# Designing a minibinder for a bacterial isochorismatase-like protein

The target is a bacterial isochorismatase-like domain-containing protein.

Target sequence: MATIRTGNRSALLIVDVQVGVVAAAGDISRQLDHIKLAVRKARDAGVPIIWVQHDDEELPRGSAEWQWVPALAPQVDDIRVYKQHNSSFEQTTLEAELAARGVAHIVLCGAVTGWCIRATAYAALERGYDLTLIGDGHIAKRLDTGEGTVVEADAIVREFNAVLPWLSYPGRRNRVVCAREISFH

Starting binder: RSFDDLSDEEKALFFEEFDVWFPAFLAYFKKLREARGDEDESEEEIAREYDAQFRYHFRSFLEQFGLELV

All structures and binding effects described here are computed, not measured.

## Round 1

Problem: In the binder's first helix, Pro23 grazes target Ala64 and Ala35 rests on target Ala24. What does P23L + A35R do?

Solution: It is expected to reduce affinity, so the starting design remains the incumbent. Leu23 still only grazes Ala64, while Arg35 hydrogen-bonds to the backbone of target Ala24 and lies along Ala24, Ala25 and Gly26. These added contacts leave the loss unexplained.

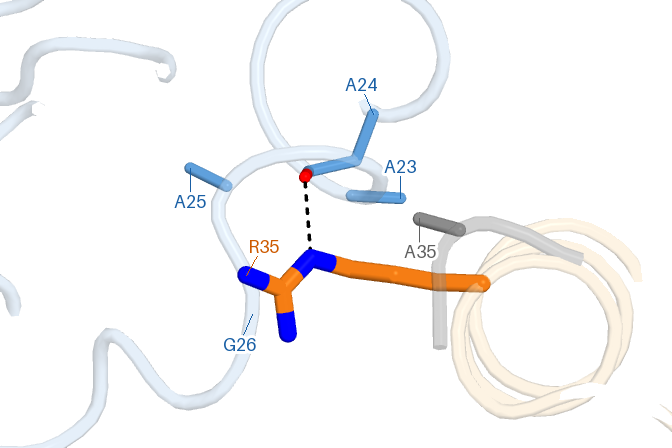
A35R beside target Ala23 to Gly26, with the old side chain gray, the new one orange and target residues blue. Dashes in these pictures mark polar contacts in a single prediction; the text follows the consensus of the predictions, so the two can differ.

## Round 2

Problem: Binder Tyr28 covers target Val19, Ala23 and Pro70, and Gln64, in the second helix, meets target Ala73. How does Y28D + Q64M fare?

Solution: A large reduction in affinity is expected, and no reliable bound structure emerges. Replacing an aromatic ring with a short, charged side chain probably suits this nonpolar patch poorly, though Met64 may contribute.

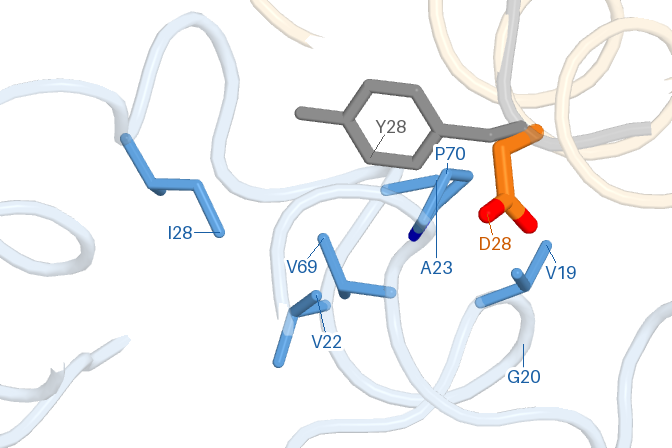
Y28D laid onto the incumbent's pose, near target Val19, Ala23 and Pro70.

## Round 3

Problem: Binder Ala27 sits against target Ala64, and binder Ala35 against target Ala24. What follows from A27P + A35T?

Solution: The pair is expected to reduce affinity sharply, leaving the binder's placement uncertain. Proline lacks the backbone hydrogen a helix needs, and threonine forms helices less readily than alanine, so either could distort the first helix.

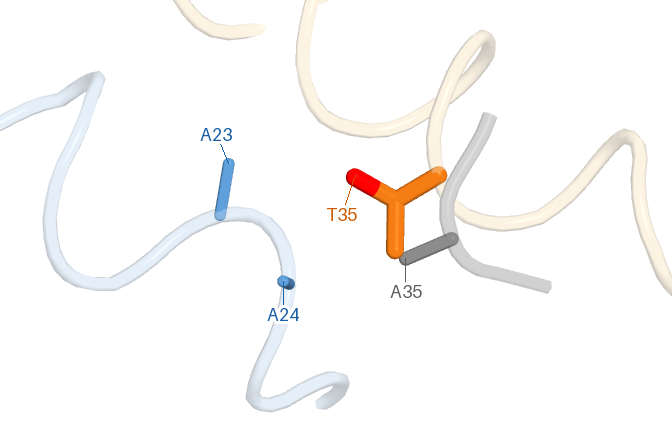
A35T near target Ala23 and Ala24.

## Round 4

Problem: Binder Glu17 has no lasting target contact, while Lys31 lies against target Gly20, Ala23 and Glu65. What about E17R + K31L?

Solution: This is expected to enhance affinity and becomes the incumbent. Arg17 stays off the target, and Leu31 touches only target Ala23. Leucine may suit that nonpolar spot better than lysine, although an indirect effect of Arg17 remains possible.

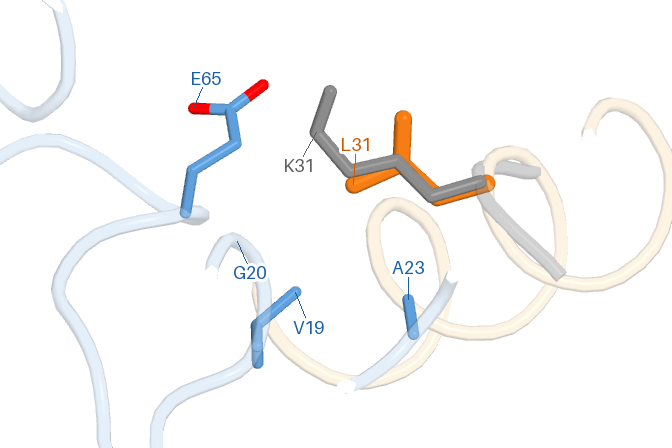
K31L with target Val19, Gly20, Ala23 and Glu65.

## Round 5

Problem: Binder Leu32 rests on target Gly26. Ser60, in the second helix, hydrogen-bonds to target Lys36 and to the backbone of Ala71, which it also leans on. How does L32F + S60G compare?

Solution: Affinity is expected to rise, and both changes enter the incumbent. Phe32 lies on Gly26. Gly60 loses both hydrogen bonds and only brushes target Lys36, Ala71 and Ala73, but binder Glu63 gains a salt bridge to Lys36. That charge pair, or a flat ring against glycine's exposed backbone, may account for the gain.

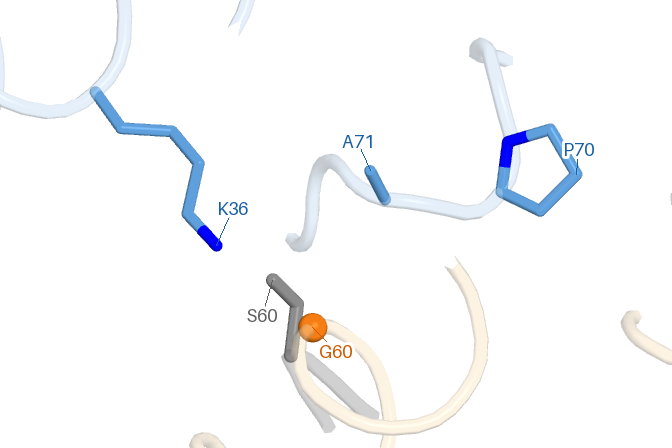
S60G with target Lys36, Pro70 and Ala71.

## Round 6

Problem: Binder loop residues Asp4 and Glu41 make no steady target contact. What does D4A + E41A do?

Solution: Expected affinity is about the same, and the incumbent stays. Neither alanine engages the target, so the lost charges probably matter little to the interface.

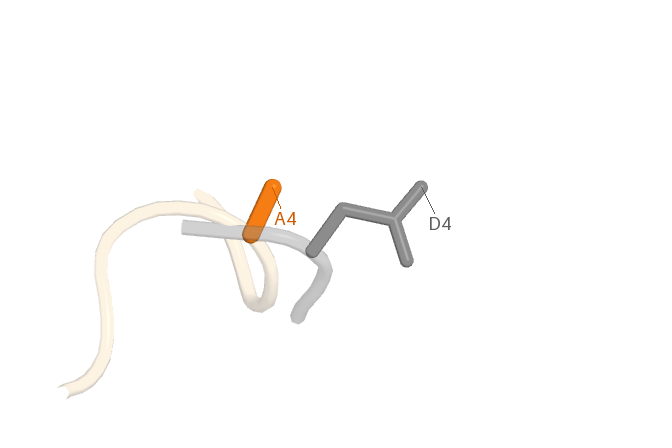
D4A, with no target residue close enough to draw.

## Round 7

Problem: Binder Ala27 now skims target Val19, Ala64 and Glu65. Binder His57 contacts target Pro70 and Ala71 and hydrogen-bonds to the Ala71 backbone. What comes of A27I + H57W?

Solution: Together they are expected to reduce affinity greatly, and the complex cannot be modelled with confidence. Both side chains grow, so crowding is plausible, and tryptophan may be unable to reproduce histidine's hydrogen bond.

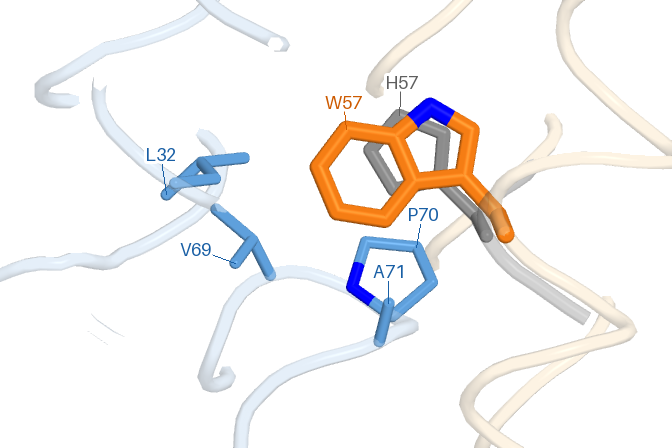
H57W near target Leu32, Val69, Pro70 and Ala71.

## Round 8

Problem: Neither binder Asp4 nor Tyr50, in the second helix, keeps contact with the target. How does D4A + Y50L fare?

Solution: No appreciable shift in affinity is expected, so neither is adopted. Ala4 and Leu50 also stay clear of the target, which likely explains the tie.

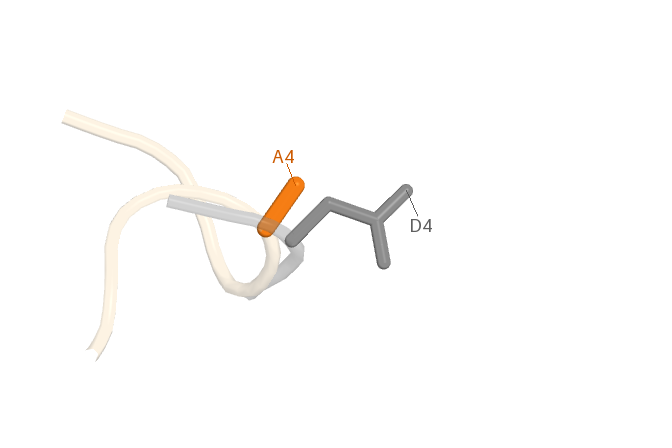
D4A, too far from the target for any of its residues to appear.

## Round 9

Problem: Binder Phe25 and Tyr28 both press on target Pro70, with Tyr28 also covering Val19 and Ala23. What does F25H + Y28E do?

Solution: Expected affinity falls steeply, with no dependable bound arrangement. As in round 2, an acid replaces Tyr28, suggesting that this patch disfavors buried charge. The more polar His25 could add to the loss.

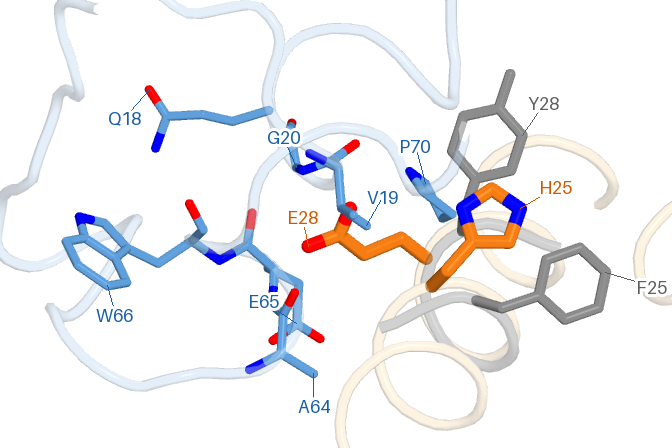
F25H + Y28E laid onto the incumbent's pose, near target Val19, Gly20, Glu65 and Pro70.

## Round 10

Problem: Binder Ala12 and Lys30, in the first helix, have no consistent target partner. What follows from A12E + K30R?

Solution: The pair is expected to leave affinity essentially unchanged and is set aside. Glu12 remains off the interface, while Arg30 forms a salt bridge with target Glu65. At the interface's edge, that attraction may merely repay the cost of shedding water.

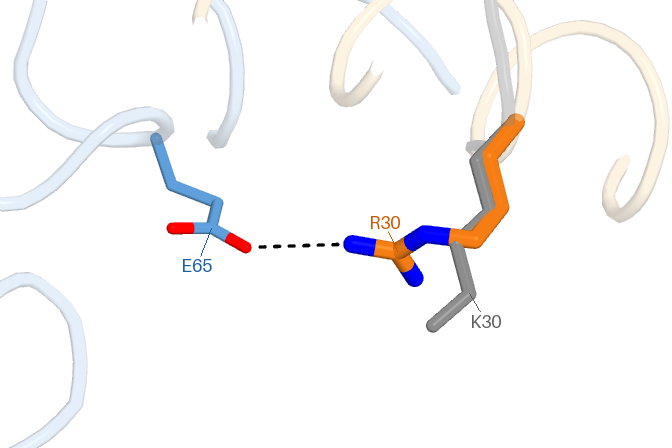
K30R with target Glu65.

## Round 11

Problem: Binder Phe14 makes no steady target contact, and Val20 rests on target Gln67. What about F14Y + V20I?

Solution: The incumbent stands, with little difference in expected affinity. Tyr14 finds no target partner, and Ile20 keeps the Gln67 contact, its extra carbon apparently adding little.

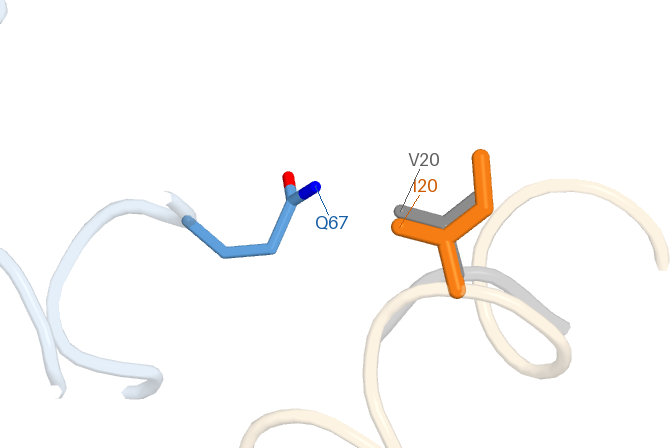
V20I beside target Gln67.

## Round 12

Problem: Binder Asp4 lies away from the target, and Val20 touches target Gln67. How does D4A + V20I compare?

Solution: Affinity is expected to hold level, so nothing carries forward. Ala4 makes no contact and Ile20 again meets Gln67, suggesting that either branched side chain serves there.

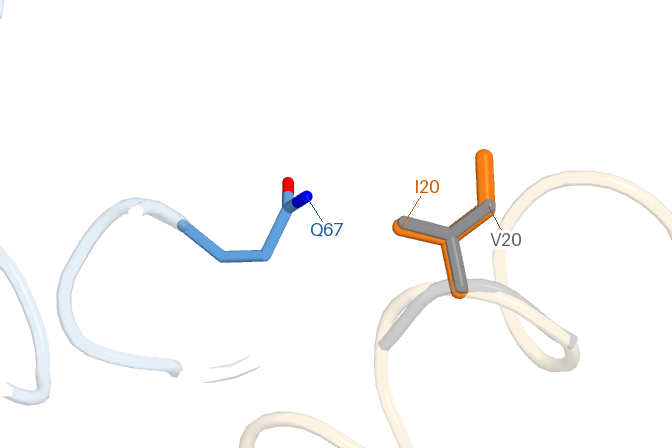
V20I and target Gln67.

## Round 13

Problem: Binder Phe22 and Tyr50, one in each helix, lack lasting target contacts. What does F22L + Y50L do?

Solution: Expected affinity hardly moves, and the incumbent remains. Neither leucine engages the target, and both may be hydrophobic enough to preserve the binder's fold.

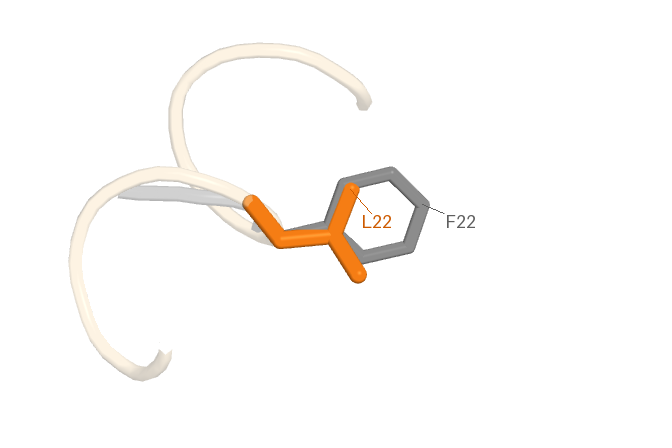
F22L, with no target residue within drawing range.

## Round 14

Problem: Binder Ala24 touches target Gln67, and binder Phe32 covers target Gly26. What comes of A24I + F32H?

Solution: This is expected to be roughly neutral for affinity and is not kept. Ile24 still meets Gln67. His32 stays on Gly26 and adds a hydrogen bond to the backbone of target Ala23, so one flat ring can apparently stand in for another.

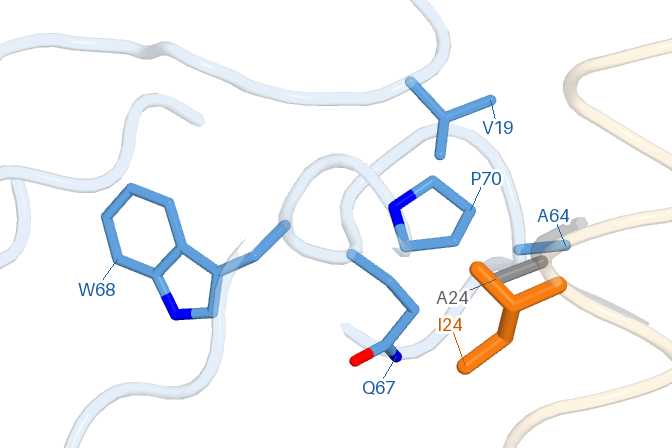
A24I among target Val19, Ala64, Gln67, Trp68 and Pro70.

## Round 15

Problem: Binder Ala24 leans on target Gln67, while Ala27 lightly touches target Val19, Ala64 and Glu65. How does A24V + A27S fare?

Solution: Similar affinity is expected, leaving the incumbent in place. Val24 keeps the Gln67 contact, and Ser27 hydrogen-bonds to Glu65. Binder Tyr56 gains a hydrogen bond to the backbone of target Asp33, while binder Gln64 loses target Ala73. Serine may fit because it is small and, unlike proline, preserves the helix backbone.

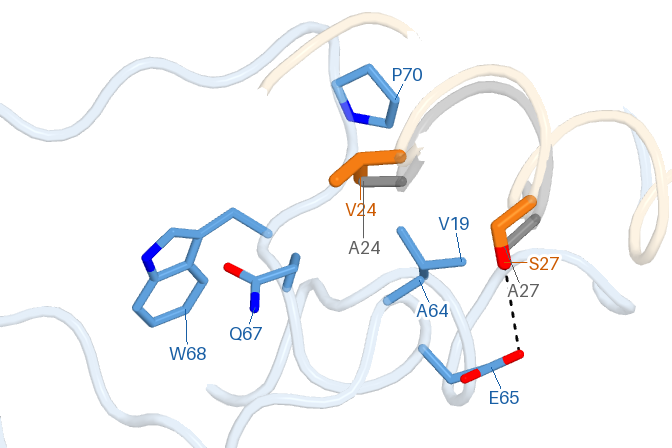
A24V + A27S near target Val19, Ala64, Glu65 and Gln67.

## Round 16

Problem: Binder Leu31 sits on target Ala23, and Phe61, in the second helix, grazes target Pro70. What does L31A + F61M do?

Solution: It is expected to reduce affinity and is dropped. Ala31 and Met61 keep the same partners, and binder Gln64 gains a hydrogen bond to the backbone of target Pro74. Alanine probably buries less nonpolar surface than leucine, though losing the Phe61 ring could also loosen the binder's packing.

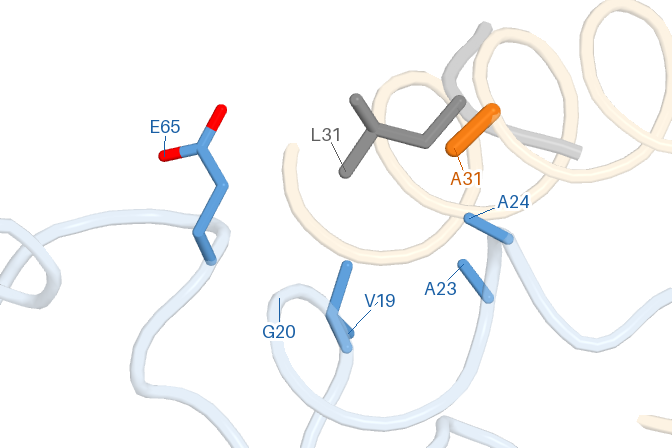
L31A with target Val19, Gly20, Ala23, Ala24 and Glu65.

## What the target wants

The best design is the round 5 incumbent, carrying E17R + K31L + L32F + S60G. It has a confidently modelled interface and is expected to enhance affinity greatly over the start.

Final binder: RSFDDLSDEEKALFFERFDVWFPAFLAYFKLFREARGDEDESEEEIAREYDAQFRYHFRGFLEQFGLELV

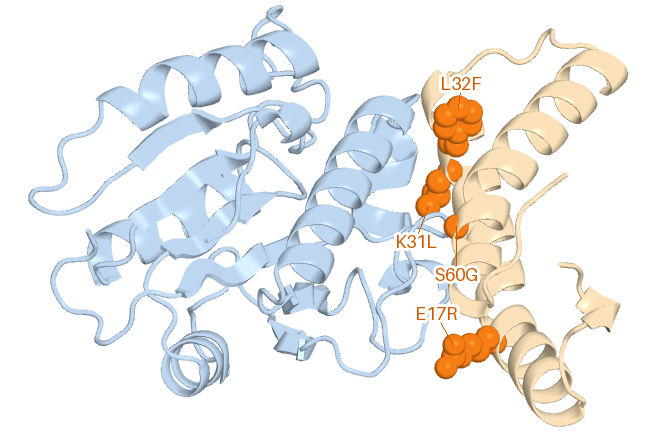
The final complex, with the target pale blue, the binder pale orange and side chains that differ from the start as orange spheres.

The predictions favor an aromatic center: binder Trp21, Phe25, Tyr28 and His57 surround target Pro70, with Trp21 and His57 hydrogen-bonding to the backbone of that loop. Binder Tyr56, never varied, adds hydrogen bonds to target Ser29 and Asp33.

Around this center, they favor leucine at binder position 31 against target Ala23, a flat ring at 32 over target Gly26, and glycine at 60 alongside the salt bridge from binder Glu63 to target Lys36. Binder position 27 appears to need a small side chain, while 20 and 24 accept branched nonpolar ones against target Gln67.

The predictions disfavor designs with an acid at binder position 28, proline or isoleucine at 27, tryptophan at 57, or arginine or threonine at 35. Each was tested alongside another change, so individual blame is an inference. Extra hydrogen bonds or salt bridges at the rim do not by themselves promise higher predicted affinity.